Biochemist: The target is a heavy-metal-associated domain-containing protein from a Chloroflexota bacterium.

Target sequence: MATEITLEVPAVHCDSCVKTITRTLQALPTVVIADADPLTKLVRLEFEESAVSIGDIREALDEVGFSAED

Starting nanobody, numbered sequentially along the chain: DVQLVESGGGLVQAGGSLRVSCAASGRTSIIYAHGWFRQAPGKEREFVAAINWRYDRTYYADSVKGRFTISRDSAKNTVYLQMNSLKPEDTAVYYCAADDVILLSGYDRPTLYDYWGQGTQVTVSS

Here is the predicted structure of the unmutated complex.
Amino acid sequence: MATEITLEVPAVHCDSCVKTITRTLQALPTVVIADADPLTKLVRLEFEESAVSIGDIREALDEVGFSAED
Amino acid sequence: DVQLVESGGGLVQAGGSLRVSCAASGRTSIIYAHGWFRQAPGKEREFVAAINWRYDRTYYADSVKGRFTISRDSAKNTVYLQMNSLKPEDTAVYYCAADDVILLSGYDRPTLYDYWGQGTQVTVSS
């Protein structure tokens, strides 16, 4: 059963940022980026909690400089 | 790297049909989506259609829904745009684009695509 969440990522300003985030998260099991909007700074994604945690997702974003807000 | 070559453009009468093709070569295993864009003289590049074969999704601009169909032949690494019921306002250079990221939406933004073809001219006469 897929979990859907929306993260606010203030550093996202353009589609180049969107592509970096998407490539980073695609490396994680089961993660699908449904939408990422450089205007709203919102990243909507889906994942299977049995395969990856939200903590893993947030850590991956931190490593590339696109930390999600709490 | 990835090269895209469009073909199949030409002159057609209004109400007619035309199929344009986009053949991909090079490192095609990294490509998960193709988009078709078009640009008429003096206008900005406009989204037409996209296909994502990771999730078998297709997307169309409202102006072409019901008239255009995007499809893919995975064996040939070729994407097609079947254009039916053509109108003079469909006249444009049609560009194929390819992307190495997977999204469920947002494919209508040309800035997402890293790879572009040279374009093929489609002219619809009245």
């Amino acid at each position: 059963m897929a979990t859907e969440i929306t993260l606010e990522v203030p550093a996202v300003h353009c589609d180049s940022c969107v592509k970096t985030i998407t490539r980073t998260l695609q490396a994680l099991p089961t993660v699908v980026i449904a939408d990422a909007d450089p205007l709203t700074k919102l990243v909507r994604l889906e994942f299977e909690e049995s395969a990856v945690s939200i903590g893993d997702i947030r850590e991956a974003l931190d490593e590339v400089g696109f930390s999600a807000e709490d | 790297d990835v090269q895209l070559v469009e073909s199949g453009g030409g002159l057609v009468q209004a109400g007619g049909s035309l199929r344009v093709s986009c053949a991909a070569s090079g490192r095609t295993s990294i490509i998960y989506a193709h988009g078709w864009f078009r640009q008429a003289p003096g206008k900005e590049r406009e989204f037409v259609a996209a296909i994502n074969w990771r999730y078998d999704r297709t997307y169309y601009a409202d102006s072409v829904k019901g008239r255009f169909t995007i499809s893919r032949d995975s064996a040939k690494n070729t994407v097609y745009l079947q254009m039916n019921s053509l109108k003079p306002e469909d006249t444009a250079v049609y560009y194929c684009a390819a992307d190495d990221v997977i999204l469920l939406s947002g494919y209508d933004r040309p800035t997402l695509y890293d790879y572009w073809g040279q374009g093929t001219q489609v002219t619809v006469s009245s």

Structural biologist: Every structure and every effect on binding discussed here is predicted by computation, not measured.

Biochemist: What happens with Tyr55→Arg, Val101→Leu and Leu112→Ser in the binder?

Structural biologist: Tyr55, in CDR2, rests on the target's Val32. In CDR3, Val101 lies against target helix residues Lys19, Thr22 and Arg23, while Leu112 touches Asp15 and Lys19, hydrogen-bonding to the latter through backbone. The modelled interface deteriorates, and no reliable pose emerges. Losing hydrophobic packing at 55 or 112 could be responsible, but the replacements cannot be separated. The starting design remains the parent.

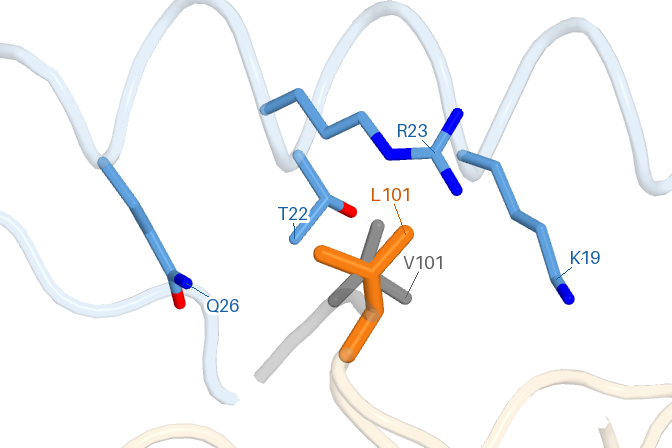
Val101→Leu beside target Lys19, Thr22, Arg23 and Gln26, with the old side chain gray, the new one orange and target residues blue. These views use one predicted model apiece and draw its polar contacts as dashes; only those that persist from model to model count as bonds in the text.

Biochemist: And Val101→Leu with Gly106→Arg and Thr111→Ser?

Structural biologist: Val101 sits on the helix, Gly106 has no stable partner, and Thr111 hydrogen-bonds to the target's Asp15. Predicted affinity is essentially unchanged, so the parent stays. Leu101 and Ser111 preserve the old contacts, and Arg106 forms salt bridges with target Asp35 and Asp37. Losses elsewhere, including binder Asp99's salt bridge to Lys19, may offset that gain.

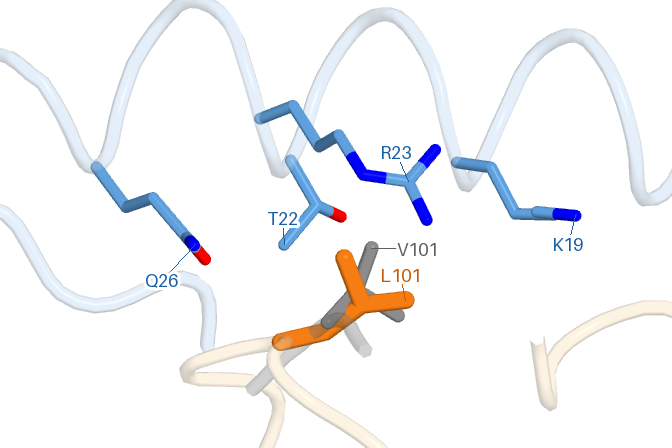
Val101→Leu with target Lys19, Thr22, Arg23 and Gln26.

Biochemist: What about Leu112→Tyr alone?

Structural biologist: Leu112 nestles against the target's Asp15 and Lys19. With tyrosine, predicted affinity falls and the binder cannot be placed with confidence. The ring is probably too bulky to lie against this end of the helix.

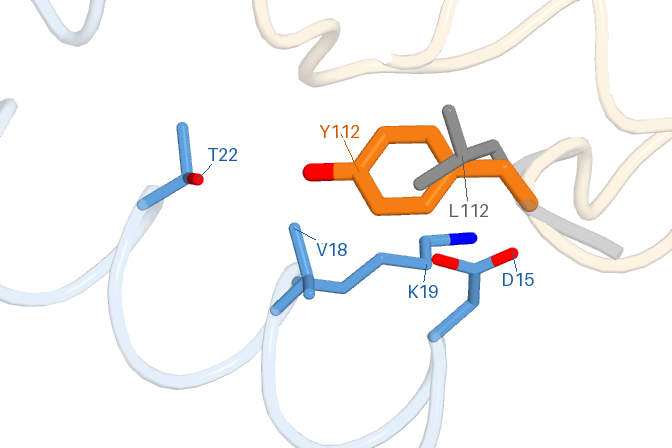
Leu112→Tyr, superposed on the parent's pose, near target Asp15, Val18, Lys19 and Thr22.

Biochemist: Suppose we combine Asp99→Gln, Leu103→Met and Thr111→His.

Structural biologist: Asp99 pairs with the target's Lys19, Leu103 packs between helix Thr22 and strand Ile33, and Thr111 bonds to Asp15. The modelled interface holds about level, and the parent is kept. Gln99 has no lasting contact, flexible Met103 reaches Val18 and Ile33, and His111 trades the Asp15 hydrogen bond for a backbone-mediated one to Lys19. The Asp99 salt bridge appears dispensable, at least in this combination.

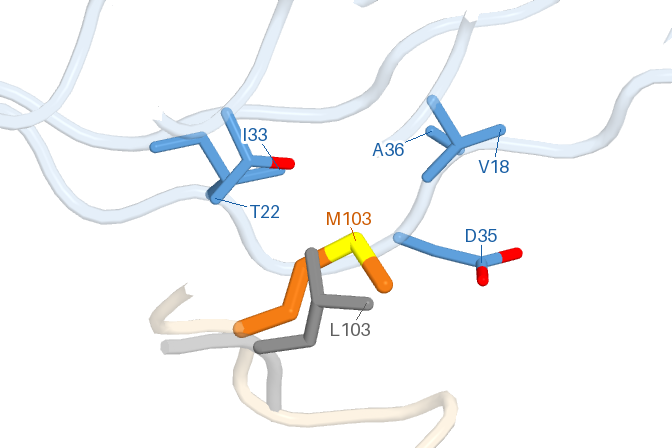
Leu103→Met among target Val18, Thr22, Ile33, Asp35 and Ala36.

Biochemist: How does Ile102→Ala fare?

Structural biologist: Ile102, in CDR3, leans on the target's Gln26 and hydrogen-bonds to it through the main chain. Predicted affinity rises, making this variant the parent. Alanine keeps the hydrogen bond, which needs no side chain. Perhaps the branched isoleucine crowds the loop more than its packing repays.

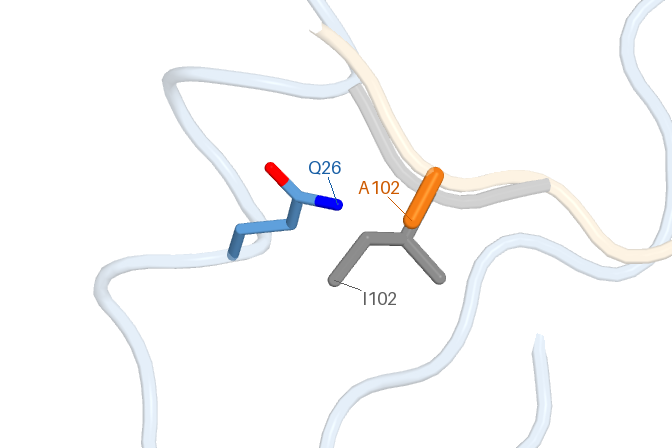
Ile102→Ala next to target Gln26.

Biochemist: And the same replacement nearby, Leu104→Ala?

Structural biologist: Leu104 covers Val32 and Ala34 on the target's strand, and its backbone pairs with that of Ile33. The modelled interface deteriorates, leaving no dependable pose. Alanine could still offer the backbone bond, so the likely loss is the hydrophobic cover that holds the loop on the strand.

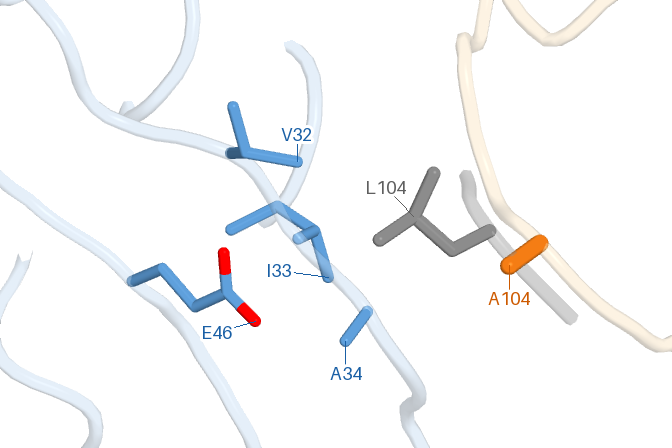
Leu104→Ala near target Val32, Ile33, Ala34 and Glu46.

Biochemist: What comes of Tyr55→Leu, Ser105→Gly and Arg109→His?

Structural biologist: Tyr55 touches the target's Val32, Ser105 hydrogen-bonds to Asp35 and the Ala34 backbone, and Arg109 pairs with Asp15 while bonding to the Ala36 backbone. Predicted affinity falls sharply, and the docking becomes uncertain. Glycine lacks the hydroxyl, and histidine is shorter than arginine and mostly uncharged. Either could matter, as could losing the tyrosine ring.

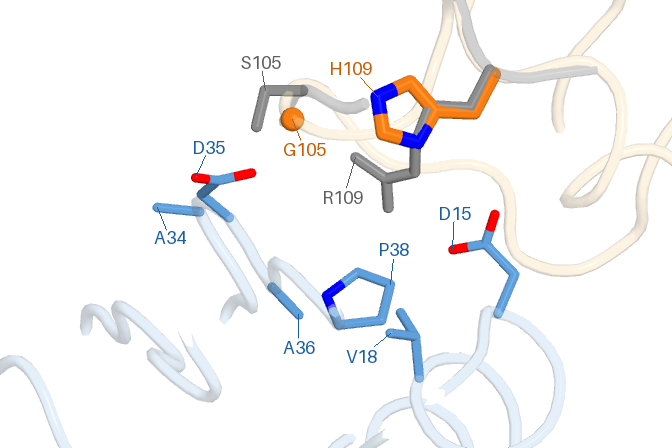
Ser105→Gly and Arg109→His, superposed on the parent's pose, with target Asp15, Val18, Ala34, Asp35, Ala36 and Pro38.

Biochemist: What does Leu103→Phe do?

Structural biologist: Leu103 fits between the target's Thr22 and Ile33. The modelled interface deteriorates, with no trustworthy pose. Since methionine is tolerated in an earlier combination, this groove seems to accept a pliable chain more readily than a rigid ring.

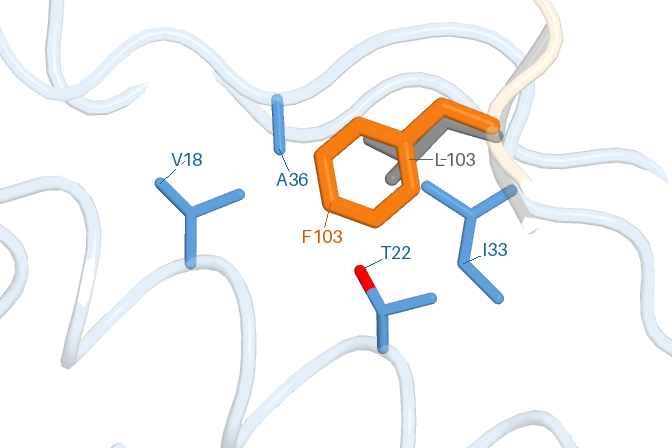
Leu103→Phe among target Val18, Thr22, Ile33 and Ala36.

Biochemist: Take Tyr32→Phe, Val101→Leu and Gly106→Arg together.

Structural biologist: The binder's Tyr32, in CDR1, and Gly106 make no consistent target contact, while Val101 lies on the helix. Here the modelled interface improves, and all three replacements pass into the new parent. Phe32 stays off the target, and Leu101 packs on Lys19, Thr22 and Arg23. Arg106 pairs with Asp35 and Asp37 and bonds to the Ala36 backbone. Binder Ala102 gains a backbone bond with Ile33, while Asp99 loses Lys19.

A positive charge suits that acidic patch, but Leu101 and Arg106 bring no net gain in their earlier combination, so no single replacement can take the credit.

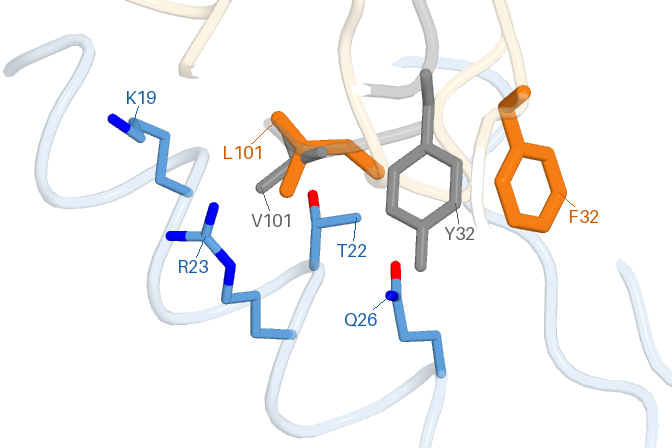
Val101→Leu and Tyr32→Phe, with target Lys19, Thr22, Arg23 and Gln26.

Biochemist: How about Leu112→Phe?

Structural biologist: Leu112 still rests against the target's Asp15 and Lys19. Predicted affinity falls steeply, and no convincing pose remains. Tyrosine also does poorly here, which points to the ring's size or shape rather than the hydroxyl.

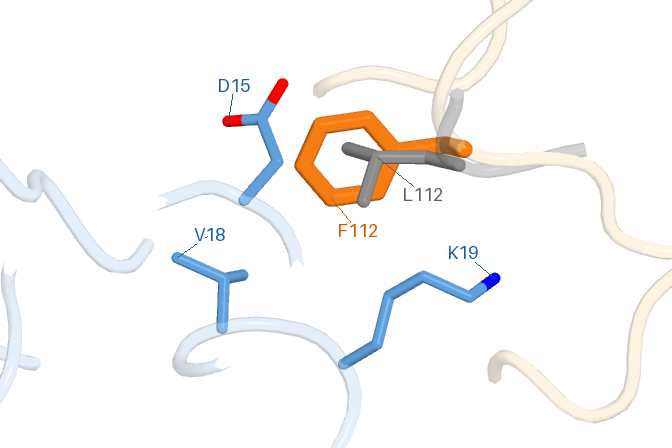
Leu112→Phe beside target Asp15, Val18 and Lys19.

Biochemist: And Arg106→Tyr?

Structural biologist: Arg106 engages the target's Asp35, Asp37 and the Ala36 backbone. The modelled interface deteriorates badly, to the point that placement is unreliable. Tyrosine cannot form those salt bridges. Because earlier parents dock with glycine here, awkward bulk probably adds to the cost of the lost charge.

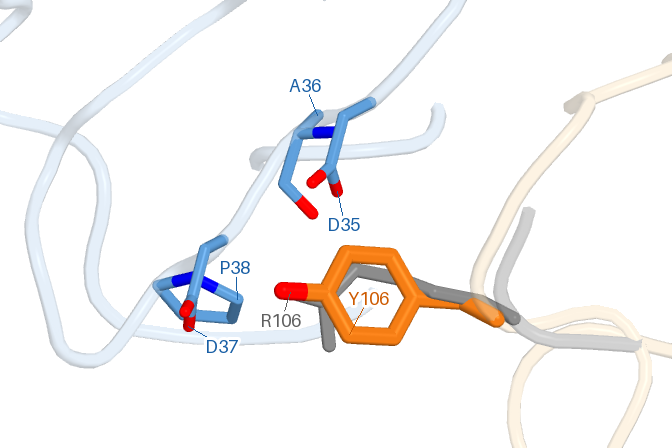
Arg106→Tyr near target Asp35, Ala36, Asp37 and Pro38.

Biochemist: What follows from Leu103→Ile, Ser105→Leu and Arg109→Trp?

Structural biologist: In this parent, Leu103 touches the target's Ile33 and Asp35, Ser105 bonds to Ala34 and Asp35, and Arg109 pairs with Asp15. There is a large fall in predicted affinity, without a credible pose. Putting hydrophobic groups where polar ones meet aspartates is a plausible cause, though isoleucine's different branching may contribute.

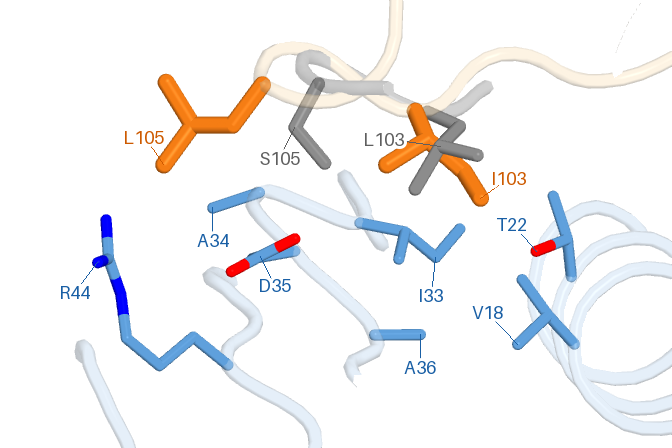
Leu103→Ile and Ser105→Leu with target Val18, Thr22, Ile33, Ala34, Asp35, Ala36 and Arg44.

Biochemist: What about Trp53→Ser, in CDR2?

Structural biologist: Trp53 has no regular contact with the target. The modelled interface deteriorates greatly. Ser53 makes no contact either; elsewhere, binder Ala102 loses its backbone bond with Ile33 and Asp100 settles against Arg23. These shifts hardly explain so large an effect. The tryptophan may support the shape of CDR3 from within the binder.

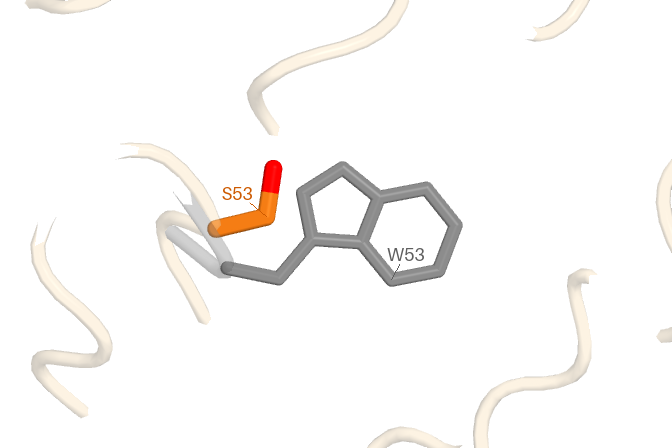
Trp53→Ser, with the parent superposed on the variant's pose and no target residue near enough to draw.

Biochemist: And Ser105→Asn, Arg106→Val and Thr111→Asn?

Structural biologist: Ser105 and Arg106 both bond to the target's Asp35, Arg106 also reaches Asp37, and Thr111 bonds to Asp15 and Lys19. Predicted affinity falls a long way. Asn105 keeps hydrogen bonds to Ala34 but not Asp35, Val106 merely rests on Asp35, and Asn111 only packs against Asp15. Backbone bonds from binder residues 100 and 102 also disappear. A few contacts return elsewhere, apparently too little to make up for the lost polar network.

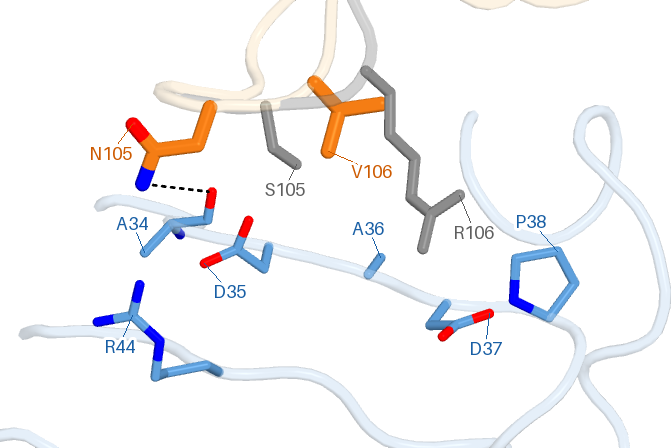
Arg106→Val and Ser105→Asn with target Ala34, Asp35, Ala36, Asp37, Pro38 and Arg44.

Biochemist: Consider Leu103→Arg, Thr111→Gln and Leu112→Tyr.

Structural biologist: Leu103 lies on the target's Ile33 and Asp35, while Thr111 and Leu112 meet Asp15 and Lys19. The modelled interface deteriorates severely, and the pose is unresolved. Tyr112 is already unfavorable alone in the starting design, and a charge in the largely nonpolar groove at 103 may compound the problem.

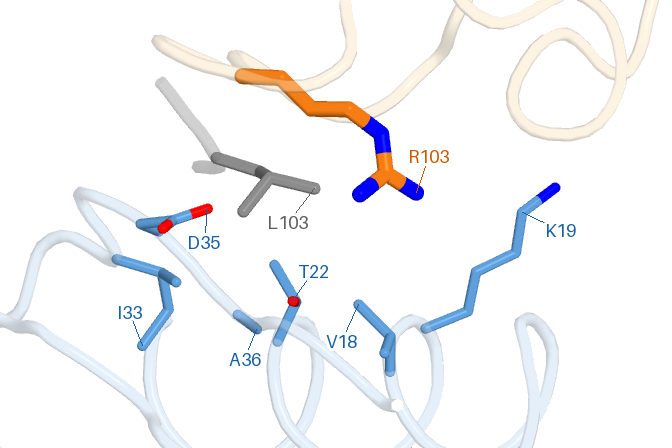
Leu103→Arg among target Val18, Lys19, Thr22, Ile33, Asp35 and Ala36.

Biochemist: What is the effect of Ala102→Ser?

Structural biologist: Ala102 packs against the target's Gln26 and Val32, with backbone bonds to Gln26 and Ile33. Predicted affinity falls heavily, and no well-defined pose is found. A hydroxyl might be awkward in this particular parent's snug arrangement, but the contacts do not account for such a drop.

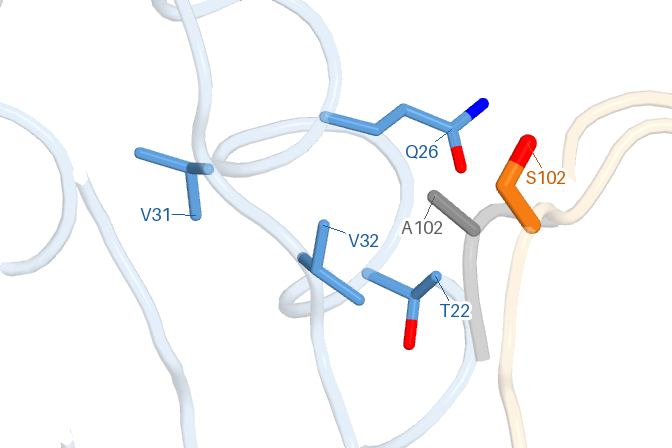
Ala102→Ser near target Thr22, Gln26, Val31 and Val32.

Biochemist: And Asp99→Ser?

Structural biologist: Asp99, at the start of CDR3, no longer has a steady target partner in this parent. The modelled interface improves greatly, and this variant becomes the parent. Ser99 does not touch the target either. Binder Leu103 shifts from Asp35 back to Thr22, and Ala102 gives up its Gln26 packing and Ile33 bond. The contacts leave the gain unexplained; removing an unpaired charge beside the binder's Asp100 may let the loop settle.

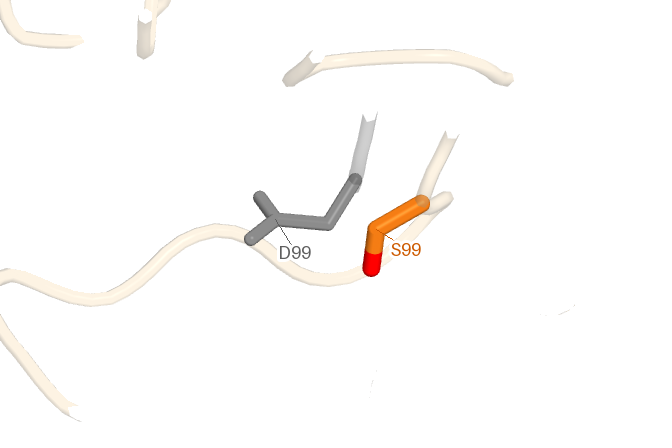
Asp99→Ser, with no target residue close enough to be shown.

Biochemist: How do Asp100→Lys, Leu101→Asn and Arg109→Lys turn out?

Structural biologist: Asp100 forms a salt bridge with the target's Arg23 and a backbone bond to Gln26, Leu101 packs along the helix, and Arg109 pairs with Asp15. Predicted affinity falls markedly, with no secure pose. Lys100 would bring a positive charge to an already basic helix face, and Asn101 would weaken hydrophobic packing, though their shares are unknown.

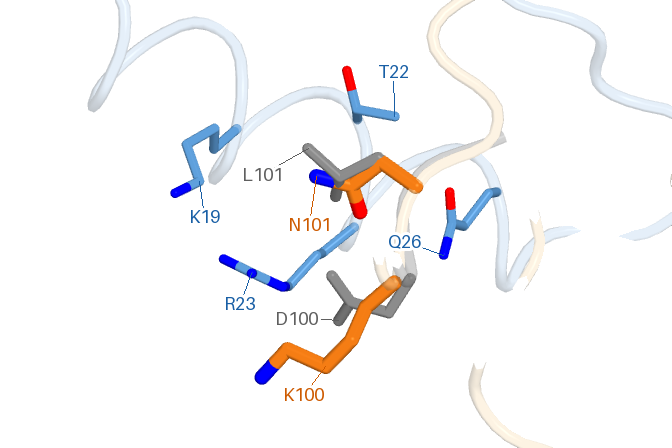
Leu101→Asn and Asp100→Lys, superposed on the parent's pose, with target Lys19, Thr22, Arg23 and Gln26.

Biochemist: What about Ile30→Ser, Ala102→Ser and Thr111→Ser?

Structural biologist: Ile30, in CDR1, has no persistent target contact. Ala102 now makes only its backbone bond to the target's Gln26, and Thr111 bonds to Asp15 and Lys19. Predicted affinity barely moves, so the parent stands. Ser30 remains free, and the other serines preserve their predecessors' contacts. Serine's cost at 102 therefore seems to depend on context, perhaps easing when that position is less tightly packed.

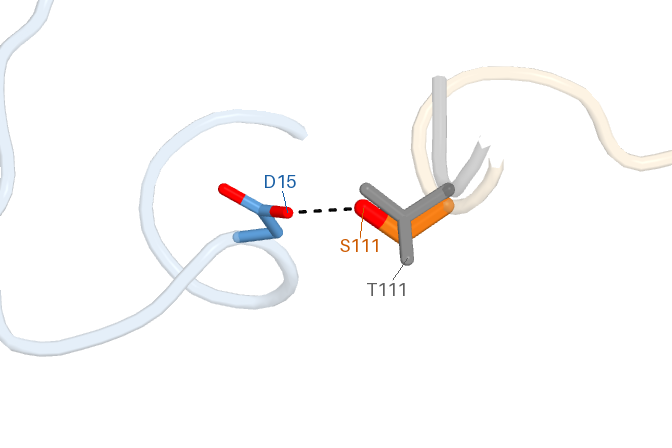
Thr111→Ser beside target Asp15.

Biochemist: Which design is best overall?

Structural biologist: It carries Tyr32→Phe, Asp99→Ser, Val101→Leu, Ile102→Ala and Gly106→Arg. Its predicted affinity is far above the starting design's, and its interface is modelled with confidence.

Its sequence: DVQLVESGGGLVQAGGSLRVSCAASGRTSIIFAHGWFRQAPGKEREFVAAINWRYDRTYYADSVKGRFTISRDSAKNTVYLQMNSLKPEDTAVYYCAASDLALLSRYDRPTLYDYWGQGTQVTVSS

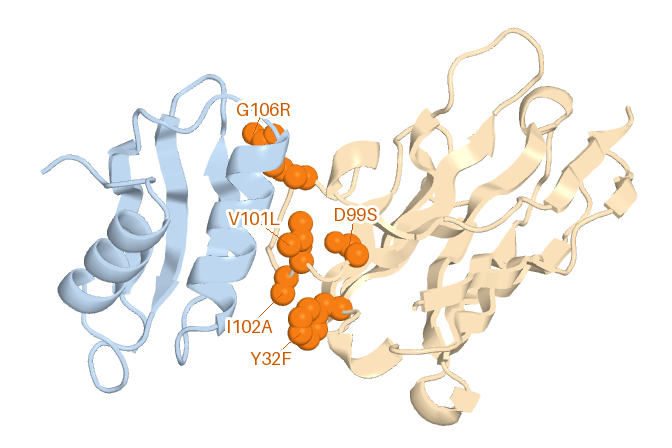
The whole final complex, with the target pale blue, the binder pale orange and side chains that differ from the start as orange spheres.

Biochemist: So what does this target want from a binder?

Structural biologist: The predictions favor a CDR3 that spans the helix and the neighboring strand. At its center are aliphatic side chains: Leu101 on the target's Lys19, Thr22 and Arg23, Leu103 between Thr22 and Ile33, and Leu104 over Val32 and Ala34, its backbone paired with Ile33. Binder Tyr55 adds packing on Val32, and alanine suits position 102, where the backbone does the bonding.

Around that center, they favor complementary charges. Binder Asp100 and Asp114 face the basic helix, while Arg106 and Arg109 meet target Asp35 and Asp15. Small hydroxyl-bearing residues at 105 and 111 hydrogen-bond to those same aspartates. Away from direct contact, serine is preferred to aspartate at 99, and Trp53 is worth keeping.

They disfavor aromatic rings at 103, 106 and 112, and trimming Leu104 to alanine. Reversing the charge at 100 or stripping the polar groups from 105 and 109 also looks risky, although that evidence comes only from combined replacements.